A minibinder for PhoU, one variant at a time

A phenylalanine stood out on the helical surface of this target, in a hydrophobic patch that bordered a cluster of arginines. The target was the phosphate-specific transport system accessory protein PhoU from Actinomycetota, and the binder was a 94-residue minibinder. All structures and outcomes here came from a structure prediction model, and real binding may differ.

Target sequence: MREVFQSELLEVQERLVDISRSVVTIIEKATEAFLTNNVSQADQALEISDANEDKALALDELVIKILARQSPVARDLRVLVSALRISASLERMGALACHLASIARYRFPGSAVPDSLRKTFEEMSALDIQLAKKLTEVLQNADVDLARAIQAEDERVDELHRSVFEVVLSDNWKENAMFTVDVTLASRYFERFADHVVEISSKVTYLTTGEWHETE

Starting binder sequence: MSILEKAKEFIIELLESFKKKTDDKKLQELIDEIIGIVEESDDPDEVLEKILEFWEELDDDDDVDDEVEDSVDKLVAIVIAPFKEVRVEEKEEQ

The predicted pose of the binder on its target:
Amino acid sequence: MREVFQSELLEVQERLVDISRSVVTIIEKATEAFLTNNVSQADQALEISDANEDKALALDELVIKILARQSPVARDLRVLVSALRISASLERMGALACHLASIARYRFPGSAVPDSLRKTFEEMSALDIQLAKKLTEVLQNADVDLARAIQAEDERVDELHRSVFEVVLSDNWKENAMFTVDVTLASRYFERFADHVVEISSKVTYLTTGEWHETE
Amino acid sequence: MSILEKAKEFIIELLESFKKKTDDKKLQELIDEIIGIVEESDDPDEVLEKILEFWEELDDDDDVDDEVEDSVDKLVAIVIAPFKEVRVEEKEEQ
Repeated sequence: MREVFQSELLEVQERLVDISRSVVTIIEKATEAFLTNNVSQADQALEISDANEDKALALDELVIKILARQSPVARDLRVLVSALRISASLERMGALACHLASIARYRFPGSAVPDSLRKTFEEMSALDIQLAKKLTEVLQNADVDLARAIQAEDERVDELHRSVFEVVLSDNWKENAMFTVDVTLASRYFERFADHVVEISSKVTYLTTGEWHETE
Repeated sequence: MSILEKAKEFIIELLESFKKKTDDKKLQELIDEIIGIVEESDDPDEVLEKILEFWEELDDDDDVDDEVEDSVDKLVAIVIAPFKEVRVEEKEEQ
């Protein structure tokens, strides 16, 4: 009876949503640490990310157990394989946020954010947080209408990322090489975090049309 | 030896050292691409432009896993900083 399999798919979805909510918390704490030199927030982001890796491992084990018991084919197999890929991408988003937190820890007690890029990094932080929150909604509701908003916000993060290089390469940039490396990396981490939201949103659209919840 | 030539020698030696420390063939290939970009031009602005193009194209490479991506990001950032310093020093001499 397919009723048991549908219940198992709902549990997989619920675990993905839970993992994505942890990613929202991780990026919130990591960006606060990055923008305000708050090492306590950085340490909390790292701790939550470690716990989230355990959740992702448990989800992988659940999916393997479902595959072994149900022997799904075609569409149902695609749903479960996509869930593993989404879980891996969510884990990676947590790791990218933790890279930001690590820059803040490394730079402490100095600022990780130069004055000339403060507004840029504040906007990138707000956008990554908004993207992570929208991703949770996409995972809960398969809301394809959010994909347009996600794409526009990702495009804005890409614009800001490019503008960081314009500042770093300008004649007015006077920071030492190590700080230049840290700023360059931070900008890249914001951009890659946003890219993963777009990737997961595309996979959820595929799961929806590939009938994540369809039985017919 | 010019400031540019010193920067190129230092960066290439560093990249070769990282290449020797990894068994990952994809990372070795990407390091060779970075070395090629650094070797091919005597213009720091051209090196910076080409390295940024390389970095953007990395996002489209399906064979790059997370650990390789992290390593390449750090190597690219390490290349950018010295070439920025070369540009500043050349302008101050003028």

In the starting design, the binder's third helix laid L52 and W55 against that phenylalanine, F165, and L48 against the target's L169. Along its fourth helix, A77 and A81 rested on the target's A177, T180, V181, T184 and L185. The binder's acidic D59, D66, E69, D70 and D73 faced the target's R92, R188 and R192. Every substitution below was made in the binder.

The first variant combined D70S with I80K and was far less likely to bind than the start, by the model. The binder's D70 had formed salt bridges with the target's R92 and R192 and a hydrogen bond with H99, while I80 only grazed the target's F165 and T184. The variant could not be placed reliably. Serine removed a charge suited to the arginines, and lysine put one beside a hydrophobic patch, so either could have been responsible.

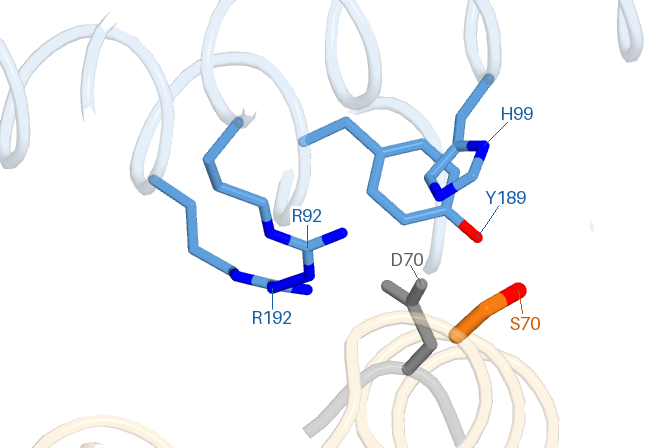
D70S laid onto the earlier pose near the target's R92, H99, Y189 and R192, with the old side chain gray, the new one orange and target residues blue. These views use one predicted model apiece and draw its polar contacts as dashes; the text counts only contacts that most of the models share.

With D70W alone, computed binding fell steeply, and again no dependable pose emerged. This isolated position 70. A bulky, uncharged ring presumably could not replace a small carboxylate lodged among the target's R92, H99 and R192.

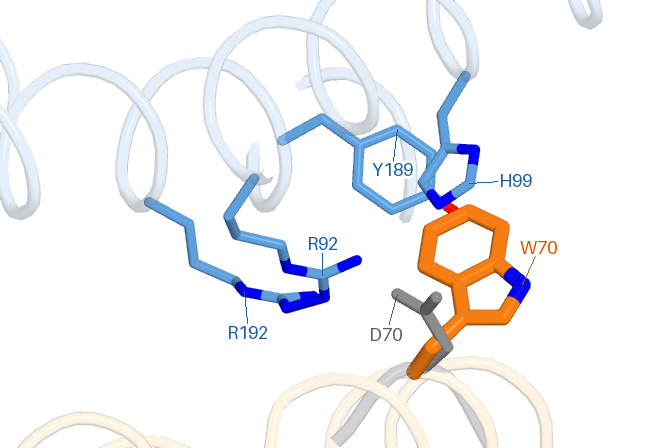
D70W laid onto the earlier pose, with the target's R92, H99, Y189 and R192.

D70E with I80Y came out far behind in the prediction, also without a trustworthy pose. Glutamate kept the charge but added a carbon, which may have spoiled the fit to the target's H99 and arginines. Tyrosine might equally have crowded the target's F165. The starting design remained the best so far.

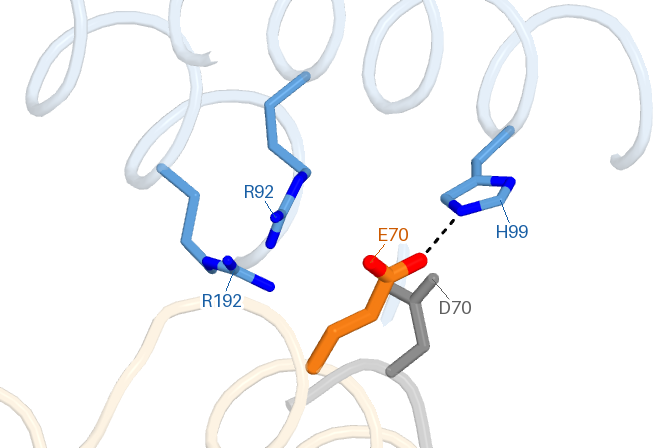
D70E with the target's R92, H99 and R192.

D66N made the binder far more likely to bind, by the model, and was carried forward. The aspartate had both leaned on the target's R92 and formed a salt bridge with it, and asparagine kept only the packing. The binder's D73 also lost its bridge to the target's R188, and K74 its contact with L185. These losses did not explain the gain. Possibly a neutral side chain of the same size eased repulsion among the binder's closely spaced acids.

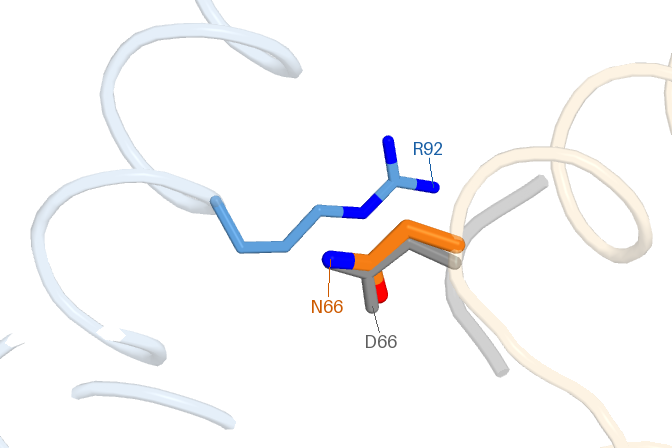
D66N beside the target's R92.

Pairing W55S with N66D sent computed binding far below that of the best design so far. The tryptophan had covered the target's F165, T184 and R188, whereas serine only brushed R188. Aspartate 66 regained its bridge to the target's R92, other salt bridges reshuffled, and the binder's D70 stopped packing against H99. Losing the large ring plausibly hurt, but undoing D66N could itself have accounted for the drop.

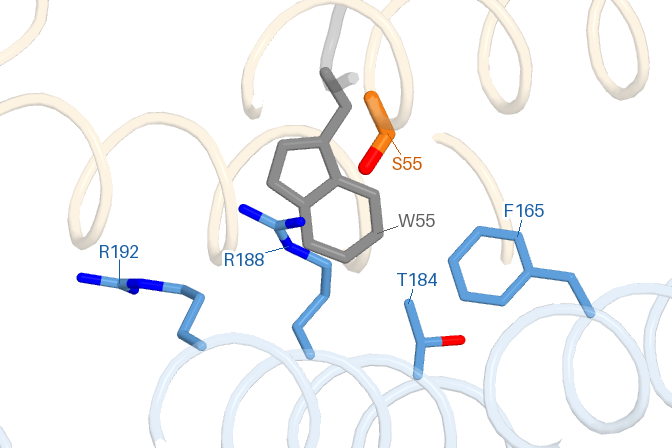
W55S with the target's F165, T184, R188 and R192.

E85Q left the prediction about level and was not kept. The glutamate had hydrogen-bonded to the backbone of the target's A177, and glutamine made no lasting contact, so that bond appeared dispensable.

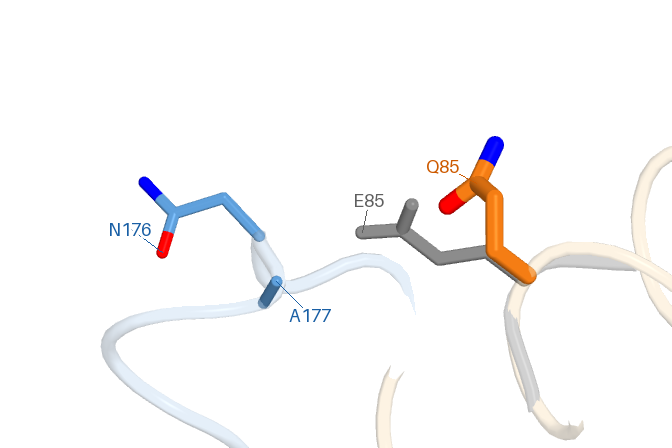
E85Q near the target's N176 and A177.

Computed binding went down with A81G. Alanine had sat against the target's A177 and T180, but glycine scarcely reached A177 and V181, and the binder's K84 lost its packing on the target's L169. The methyl group probably filled a small space, and glycine also tends to destabilize helices.

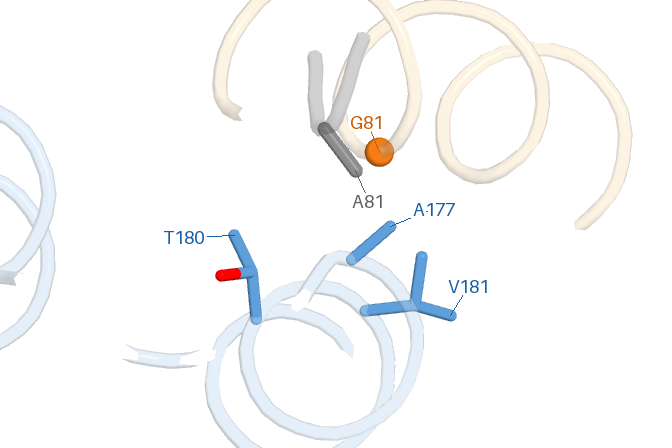
A81G with the target's A177, T180 and V181.

A variant carrying D59S and E69H was much less likely to bind, by the model, which found no convincing pose. In the best design so far, D59 bridged to the target's R188 and R192, and E69 to R92 and R192. D59 also lay near the target's acidic E191 and D195, but any relief from that repulsion was apparently outweighed by losing one or both sets of salt bridges.

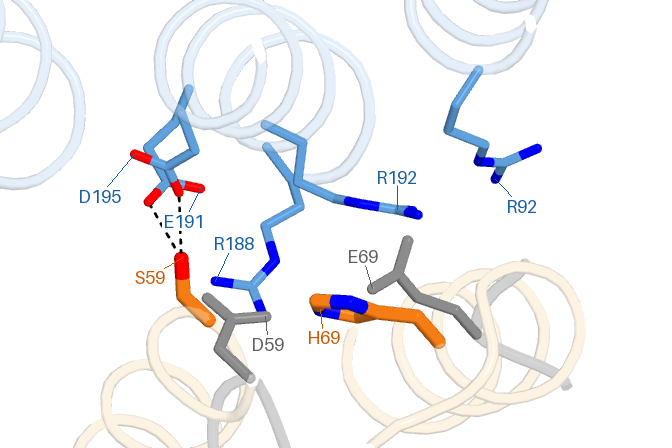
D59S and E69H with the target's R92, R188, E191, R192 and D195.

N66R together with V88T fell far behind in the prediction. Like asparagine, the new arginine packed against the target's R92, but it brought positive charges together, even as it gained a salt bridge to the target's E91. Position 88 had no lasting target contact before or after. The binder's K74 regained the target's L185, while K84 lost a hydrogen bond to the backbone of L169. Repulsion was a plausible cause, though V88T was never tested separately.

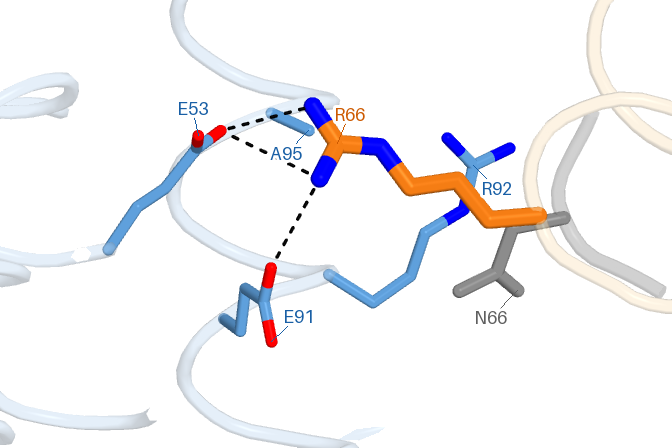
N66R with the target's E53, E91, R92 and A95.

For L48I with A77M, computed binding dropped sharply and the pose became uncertain. The binder's L48 had rested on the target's L169, and A77 on V181 and L185. Both replacements were hydrophobic, which pointed to shape: methionine may have been too long for the space, or isoleucine's branch may have fitted poorly.

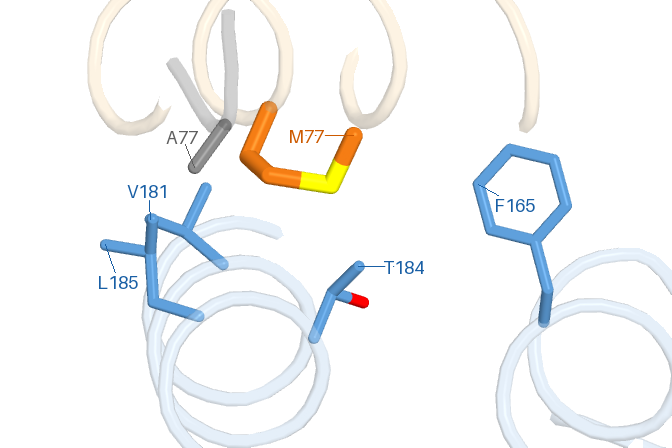
A77M with the target's F165, V181, T184 and L185.

E69K and D73M together left the binder far less likely to bind, by the model, with no reliable placement. Both original acids had paired with the target's R192, and E69 with R92 as well. Reversing one charge and removing the other probably turned attraction into repulsion, although their shares could not be separated.

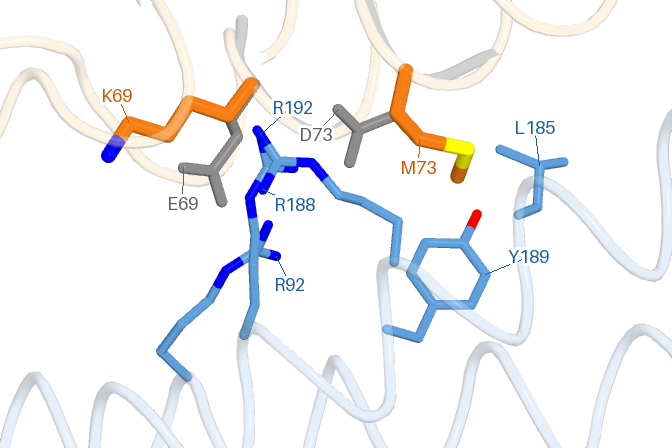
E69K and D73M laid onto the earlier pose, with the target's R92, L185, R188, Y189 and R192.

The variant with K84Q and E85Q came out ahead in the prediction and became the best design so far, retaining D66N. Lysine 84 had hydrogen-bonded to the backbone of the target's L169 and S170 and packed against L169 and W173. Glutamine bonded to the backbone of V168 instead and stayed against W173. Position 85 again lost its bond to the target's A177. Since E85Q alone had changed little, K84Q was the likelier source of the gain, perhaps because a neutral amide suited this partly hydrophobic spot better than a charge.

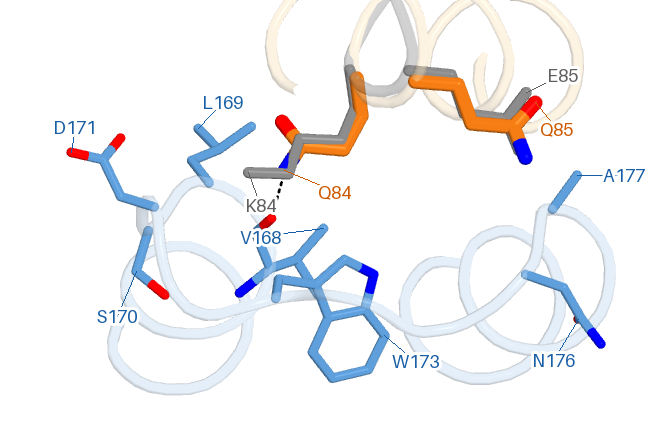
K84Q and E85Q with the target's V168, L169, S170, D171, W173, N176 and A177.

Computed binding plunged with D70H and D73F, and the model settled on no credible pose. The binder's D70 had engaged the target's R92 and H99, and D73 its R192. Rings in place of these acids presumably added bulk while leaving the arginines short of partners.

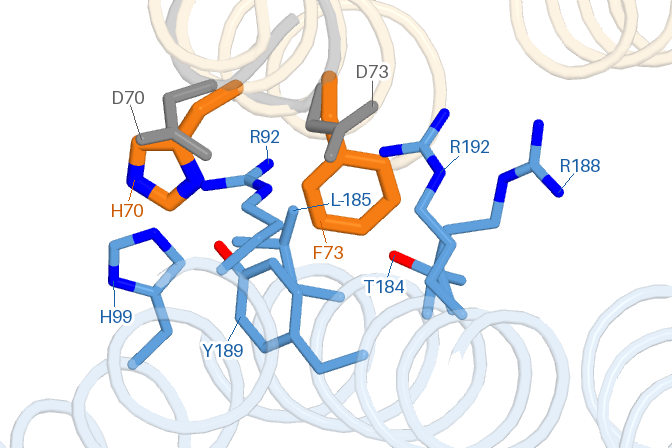
D70H and D73F laid onto the earlier pose, with the target's R92, H99, T184, L185, R188, Y189 and R192.

K25P made no real difference to computed binding and was set aside. Neither residue, in the binder's second helix, held a contact with the target. Proline often disrupts helices, but it seemed tolerated here.

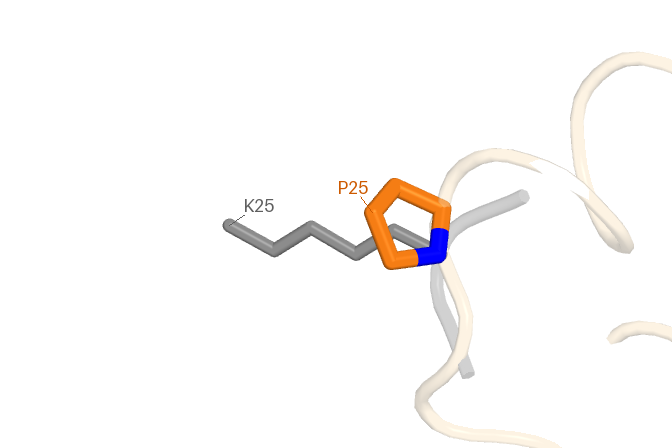
K25P, with no target residue close enough to be drawn.

I78H with P82V raised computed binding, and both were kept. Histidine packed against the target's V181, where isoleucine had made no lasting contact, while position 82 had none before or after. The binder's Q84 shifted its packing from the target's W173 to L169. The new contact may have helped, as may removing a proline from the fourth helix, but neither substitution was tested alone.

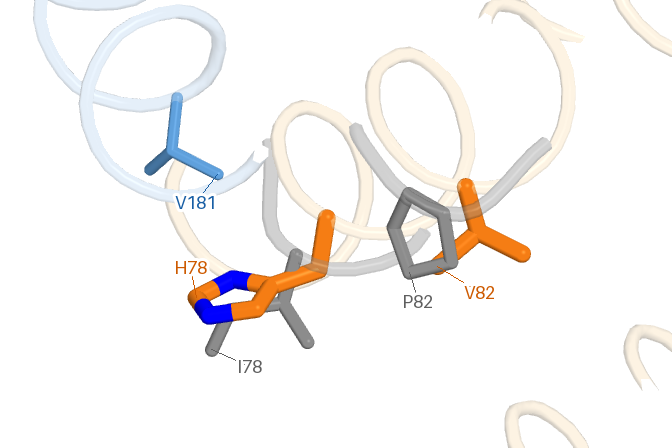
I78H and P82V with the target's V181.

That variant was the best overall. It carried D66N, I78H, P82V, K84Q and E85Q, had a confidently modelled interface, and came out far ahead of the start in the prediction.

Final binder sequence: MSILEKAKEFIIELLESFKKKTDDKKLQELIDEIIGIVEESDDPDEVLEKILEFWEELDDDDDVDNEVEDSVDKLVAHVIAVFQQVRVEEKEEQ

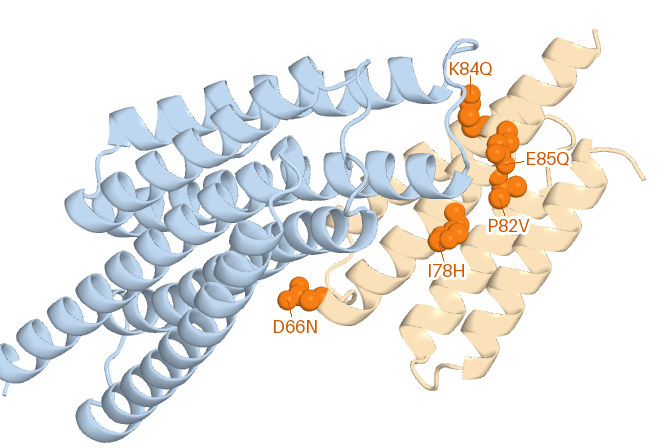
The final complex, with the target pale blue, the binder pale orange and the side chains that differed from the start as orange spheres.

The predictions favored a binder that met the target's R92, R188 and R192 with acids at positions 59, 69, 70 and 73. The most direct evidence concerned aspartate 70, which also reached the target's H99, since the other acids were only changed in pairs. At position 66, neutral asparagine was preferred to another acid.

Against the hydrophobic patch, the favored design kept L48, L52 and W55 over the target's L169 and F165, and small alanines at 77 and 81 against its A177 to L185 stretch. It added histidine 78 against the target's V181, alongside valine 82, and glutamine 84 bonding to the backbone of V168 and S170. At the edge, the binder's R87 and K91 paired with the target's D171, and the binder's E92 with K174.

The predictions argued against a bulky ring at 70 and glycine at 81. Less certainly, because those substitutions came in pairs, they also discouraged positive charges facing the arginines, shrinking W55, and larger side chains at 77 or 80.